The binder covered a surface of the Lj965 prophage protein formed by helices, strands and loops, where aromatic and aliphatic side chains lay among lysines and arginines. It was a helical minibinder of 78 residues. All structures were predicted, and every outcome rested on a computed assessment of the interface rather than on measurement.

Target: MTTIIGFEEYFSKIERKNCMRLIPVKQATTLLKRICNDKSKYREIKLLTAKKGRSITVKNNGIELTLIENGYLHFSKNYSLKEISTCRHAVQAAFRKEFPRSNRAYLMTVLE

Starting binder: DEEEEEEEEKEVKKMVKKEYEKSPKAFKKAYKLFKKAKKGDKKAEKNFKKMMKSFSNSMITSLEMIIEDDELAKEFLQ

Each step introduced substitutions into the best design so far and was compared with it.

## Step 1: S62N+E64I

S62N+E64I was predicted to be strongly deleterious, leaving no reliable binding pose. In the binder's fourth helix, Ser62 had hydrogen-bonded to target Gln27, while Glu64 had formed a salt bridge with target Arg21 and hydrogen bonds to Tyr42 and Thr109. Isoleucine cannot make those polar interactions, although either substitution could have been responsible.

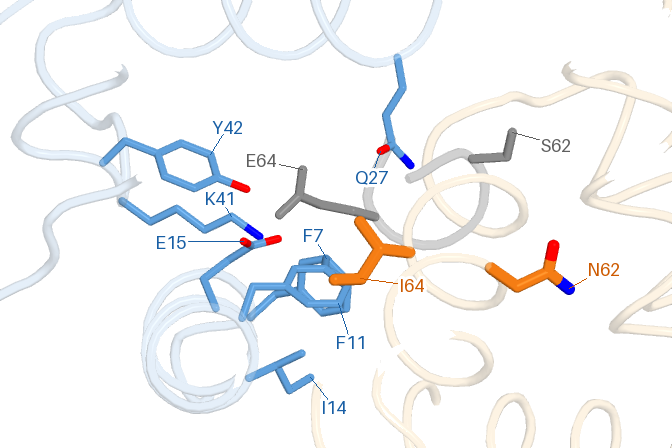
E64I and S62N near target Phe7, Gln27 and Tyr42, with old side chains in gray, new ones in orange and target residues in blue. Only one of the repeated predictions is pictured each time, with dashes for its possible hydrogen bonds; some don't hold up in repeat predictions, and the text doesn't count them.

## Step 2: M15E+M65I

The pair M15E+M65I was predicted to be neutral. In the first helix, Glu15 retained methionine's contact with target Lys26 but lost Gln27 and Thr30. In the fourth, Ile65 kept target Leu31 but lost Arg34. A new salt bridge between binder Glu4 and target Arg88 may have offset the reduced packing. Neither substitution was kept.

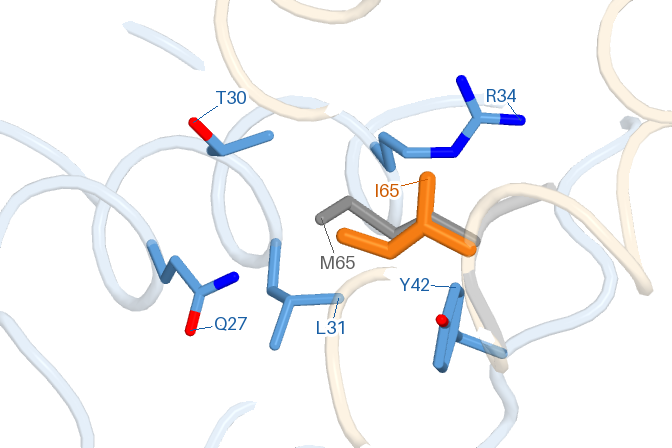
M65I with target Leu31 and Arg34.

## Step 3: E4D+S58L

E4D+S58L was predicted to be highly deleterious, and the binder could not be placed with confidence. Binder Glu4 had only grazed the target, whereas Ser58 had packed against target Pro24 and hydrogen-bonded to Gln27. The bulkier, nonpolar leucine was therefore the likelier cause, though it was not tested alone.

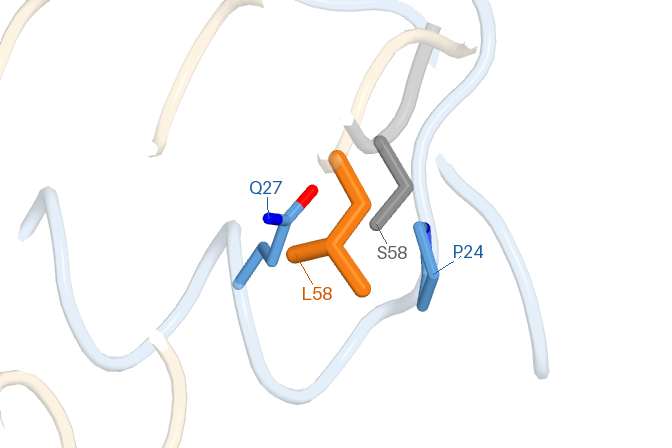
S58L laid onto the earlier design's pose, beside target Pro24 and Gln27.

## Step 4: E64I+E68D

Combining E64I with E68D was predicted to be severely deleterious, with no dependable pose. Besides removing the binder's Glu64 carboxylate, it shortened Glu68, which had reached the backbone of target Phe7 and packed against Leu111. The substitution shared with step 1 cast suspicion on Ile64.

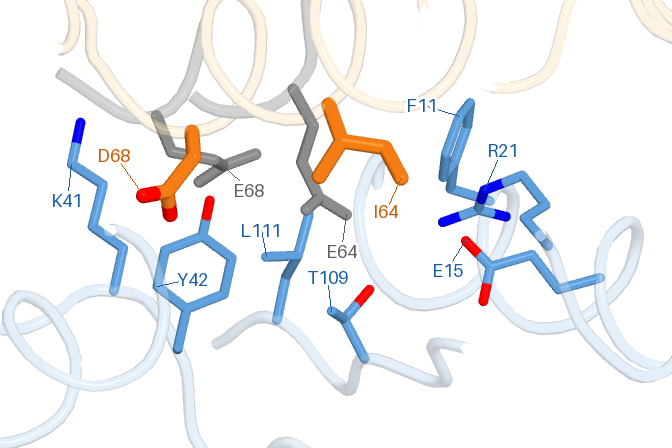
E64I and E68D among target Arg21, Tyr42, Thr109 and Leu111.

## Step 5: V12N+E64F

V12N+E64F was also predicted to be strongly deleterious and gave no credible pose. Binder Val12 had rested against target Thr30 and Arg34. Phenylalanine at binder position 64 offered bulk but no hydrogen bonding, suggesting that hydrophobic packing could not replace the glutamate's polar network, although Asn12 may have contributed.

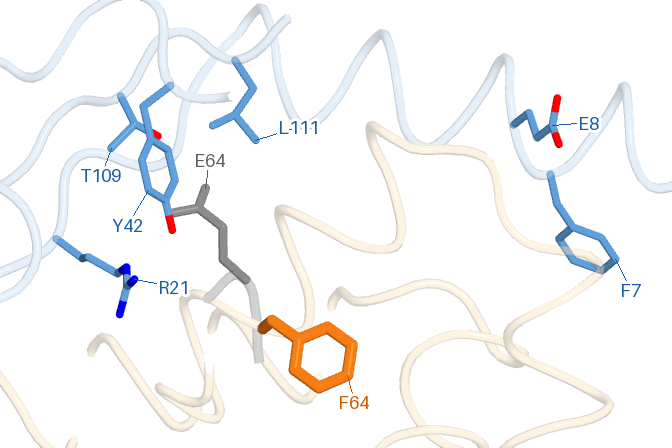
E64F near target Phe7, Arg21, Tyr42 and Thr109.

## Step 6: V12S

On its own, V12S was predicted to be highly beneficial. The serine exchanged valine's packing for a hydrogen bond to target Arg34, which also gained salt bridges with binder Glu8 and Glu68. A small hydroxyl side chain probably let the arginine settle among these acidic partners, outweighing minor losses elsewhere. Ser12 was carried forward.

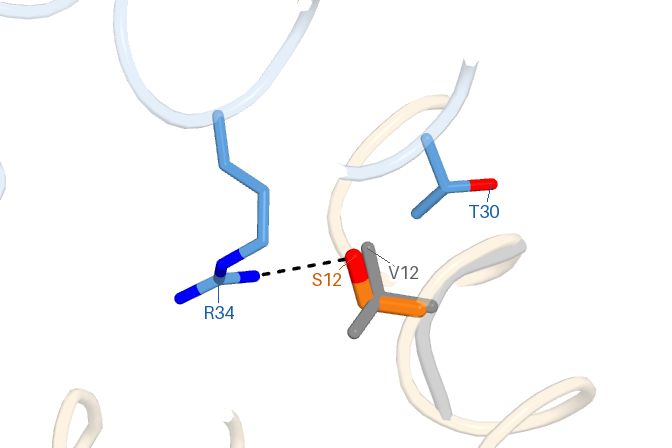
V12S beside target Thr30 and Arg34.

## Step 7: E4Y+E8D

E4Y+E8D, in the first helix, was predicted to be beneficial. Binder Glu4 had offered a backbone hydrogen bond to target Arg88, whereas tyrosine packed its broad side chain against Ile84, Ser85 and Arg88. The shorter Asp8 kept the salt bridge to target Arg88 but released Arg34, which paired with binder Glu9. Both substitutions were retained, their separate contributions unresolved.

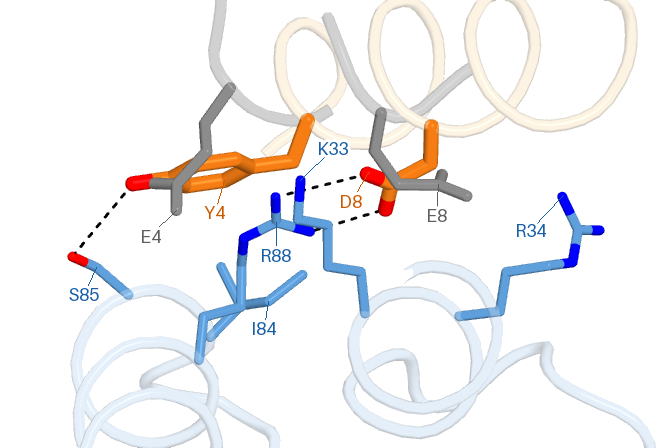
E8D and E4Y with target Arg34, Ile84, Ser85 and Arg88.

## Step 8: L72V

The conservative L72V was predicted to be strongly deleterious. Neither side chain at this position in the fifth helix made steady contact with the target, so direct contacts did not explain the result. Binder Glu9 lost target Arg34 and binder Glu11 lost Thr30, perhaps because the smaller, branched valine disturbed the binder's own helices.

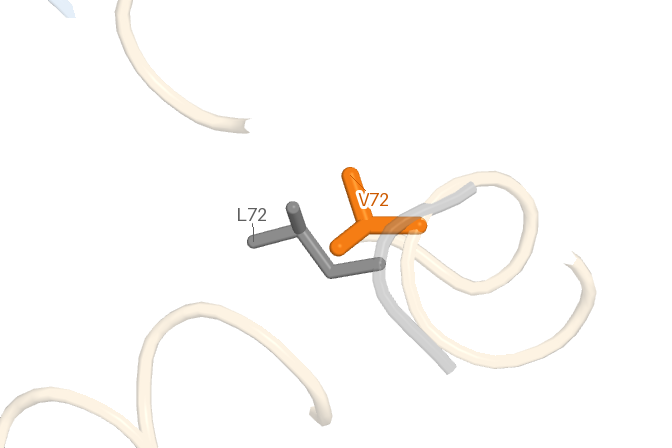
L72V, with no target residue close enough to be drawn.

## Step 9: K49I

K49I, in the third helix, was predicted to be deleterious. Lysine had packed against target Ile14, and isoleucine added Tyr10 and Lys13, while neighboring binder Phe48 shifted from target Phe11 to Tyr10. The wider contact brought no advantage, and the reason remained unclear.

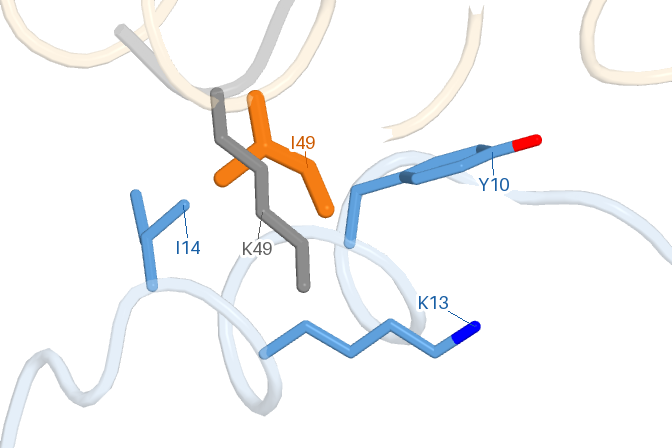
K49I against target Tyr10, Lys13 and Ile14.

## Step 10: M15L+I67V

M15L+I67V was predicted to be beneficial. Leu15 packed against target Lys26 and Thr30, where methionine had touched Gln27 and Thr30, and binder Glu11 gained a salt bridge to Lys26. The smaller Val67 withdrew from target Phe7, which binder Ile60 and Leu63 now contacted. The gain may have come from this repacking, and both substitutions were kept.

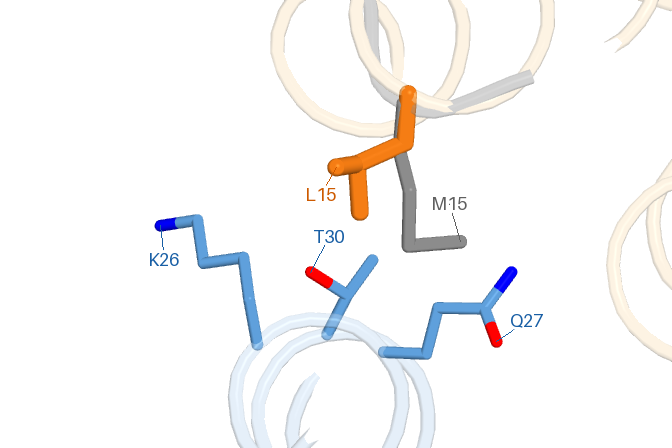
M15L with target Lys26, Gln27 and Thr30.

## Step 11: E9K+K49I

Together, E9K+K49I were predicted to be deleterious. Charge reversal at binder position 9 removed the salt bridge to target Arg34. Ile49 again touched target Tyr10, Lys13 and Ile14, where lysine now had no steady contact. Because K49I had been unfavorable alone, the decline could not be assigned to Lys9.

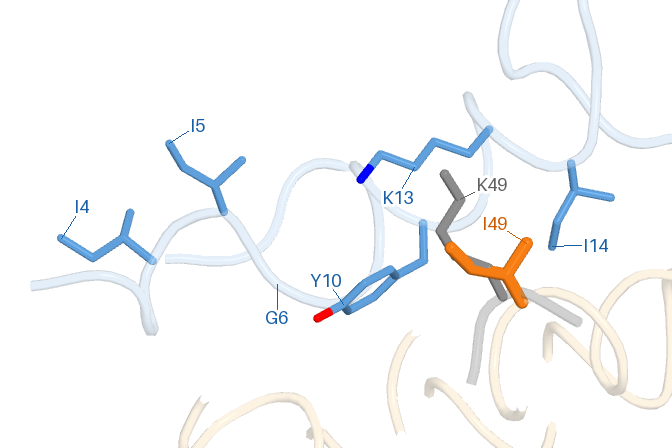
K49I near target Tyr10, Lys13 and Ile14.

## Step 12: T61I+E64R

T61I+E64R was predicted to be severely deleterious, and no trustworthy pose emerged. Binder Thr61 and Glu64 had both engaged target Arg21, through a hydrogen bond and a salt bridge respectively. The substitutions removed the hydroxyl and reversed the charge, probably leaving that arginine facing repulsion in place of its partners.

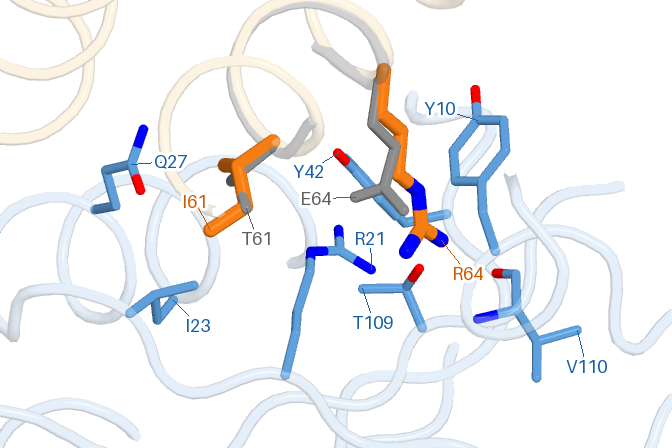
E64R and T61I laid onto the earlier design's pose, near target Arg21, Gln27, Tyr42 and Thr109.

## Step 13: K42Y+T61D

K42Y+T61D was predicted to be highly deleterious, again without a reliable pose. Binder Lys42 had made no lasting target contact, which pointed toward position 61. Aspartate might seem suited to target Arg21, but this site may require threonine's combination of a hydroxyl and a shape that packs against target Gln27.

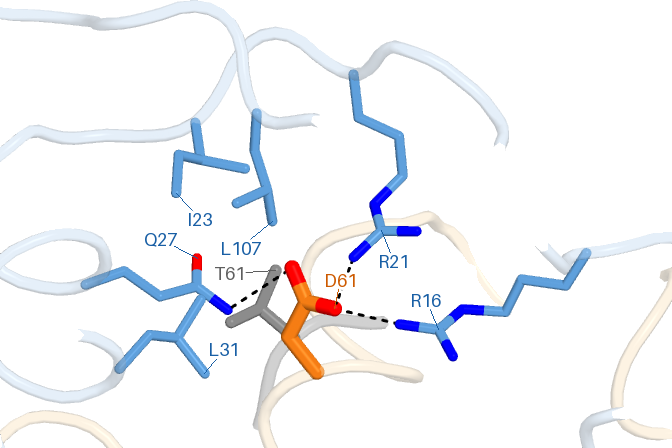
T61D beside target Arg21 and Gln27.

## Step 14: E9L+E19D

E9L+E19D, both in the first helix, was predicted to be beneficial and was carried forward. Leu9 gave up the salt bridge to target Arg34 without finding another partner, and Asp19 only brushed target Gln27, where glutamate had made no steady contact. These contacts did not explain the gain, but suggested that the salt bridge was dispensable.

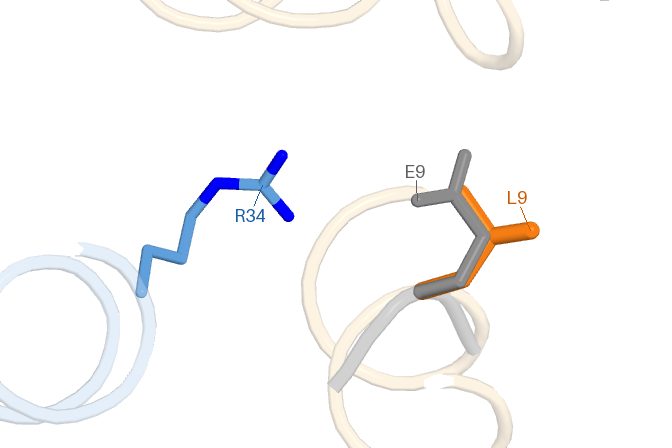
E9L near target Arg34.

## Step 15: A37L

A37L was predicted to be neutral and was not kept. In the second helix, alanine had scarcely reached target Tyr10, whereas leucine packed against it. The extra bulk was tolerated but apparently added little at this ring.

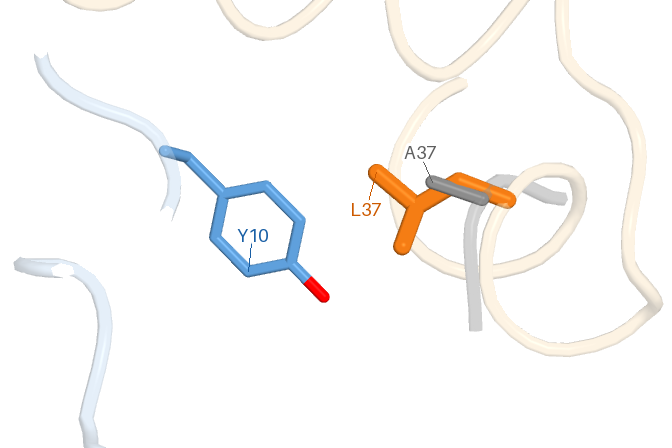
A37L against target Tyr10.

## Step 16: D8E+V67I

D8E+V67I, which restored two starting residues, was predicted to be deleterious. The longer Glu8 left target Arg88 for Lys33 and Arg34, and binder Tyr4 lost target Ile84. Val67 had by now settled against target Phe7, but Ile67 lacked that contact and binder Ile60 lost it too. Either reversion could have loosened the fit.

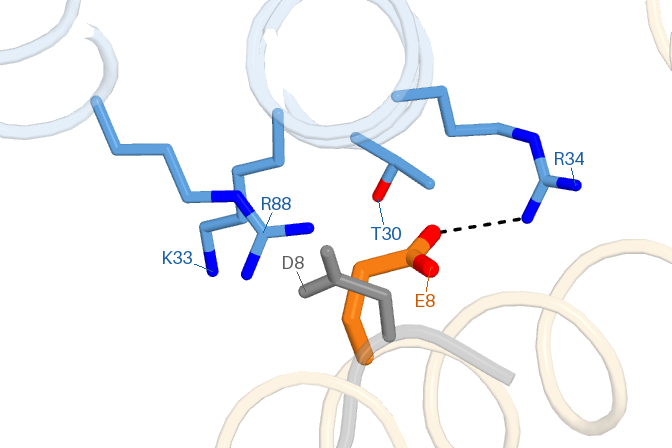
D8E among target Lys33, Arg34 and Arg88.

## Step 17: E68L+D69E

E68L+D69E was predicted to be deleterious. At the end of the fourth helix, Leu68 preserved packing against target Lys41, Tyr42 and Leu111 but lost glutamate's salt bridge to Arg34 and hydrogen bond to Ser40. Binder Asp70 also lost its salt bridge to Lys41. In the adjoining loop, Glu69 paired with target Arg34 as aspartate had, making Leu68 the likelier cause.

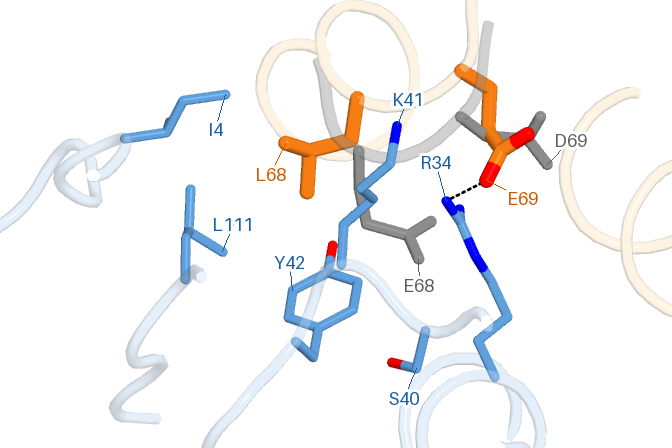
E68L and D69E with target Arg34, Ser40, Lys41 and Tyr42.

## The resulting design

The best design overall came from step 14 and carried E4Y+E8D+E9L+V12S+M15L+E19D+I67V. Its interface was modelled with confidence and predicted to be far better than the starting one.

Final binder: DEEYEEEDLKESKKLVKKDYEKSPKAFKKAYKLFKKAKKGDKKAEKNFKKMMKSFSNSMITSLEMIVEDDELAKEFLQ

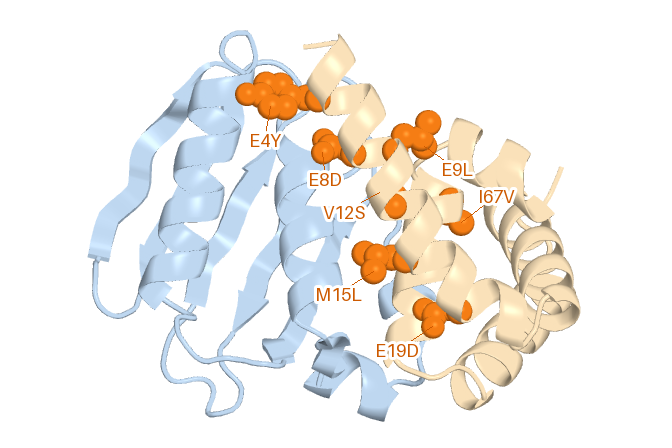
The final complex, with the target in pale blue, the binder in pale orange and side chains that differ from the start as orange spheres.

The predictions favored a polar core on the binder's fourth helix: Glu64 facing target Arg21, Tyr42 and Thr109, Thr61 bonding to Arg21, and small serines at 58 and 62 bonding to Gln27. Every variant altering these positions lost its pose, although each carried a second substitution. Alongside them, binder Phe34, Phe48, Met52, Ile60, Leu63 and Val67 covered the aromatic patch of target Phe7, Tyr10 and Phe11.

Target Arg34 was best served by a small hydroxyl at binder position 12, the clearest single gain, with acidic residues at 68 and 69. The favored designs also set Tyr4 and Asp8 against target Arg88, and Leu15 against Lys26 and Thr30. The predictions argued against hydrophobic or basic replacements within the polar core, isoleucine at 49, and valine in place of Leu72, even though that residue had no steady contact with the target.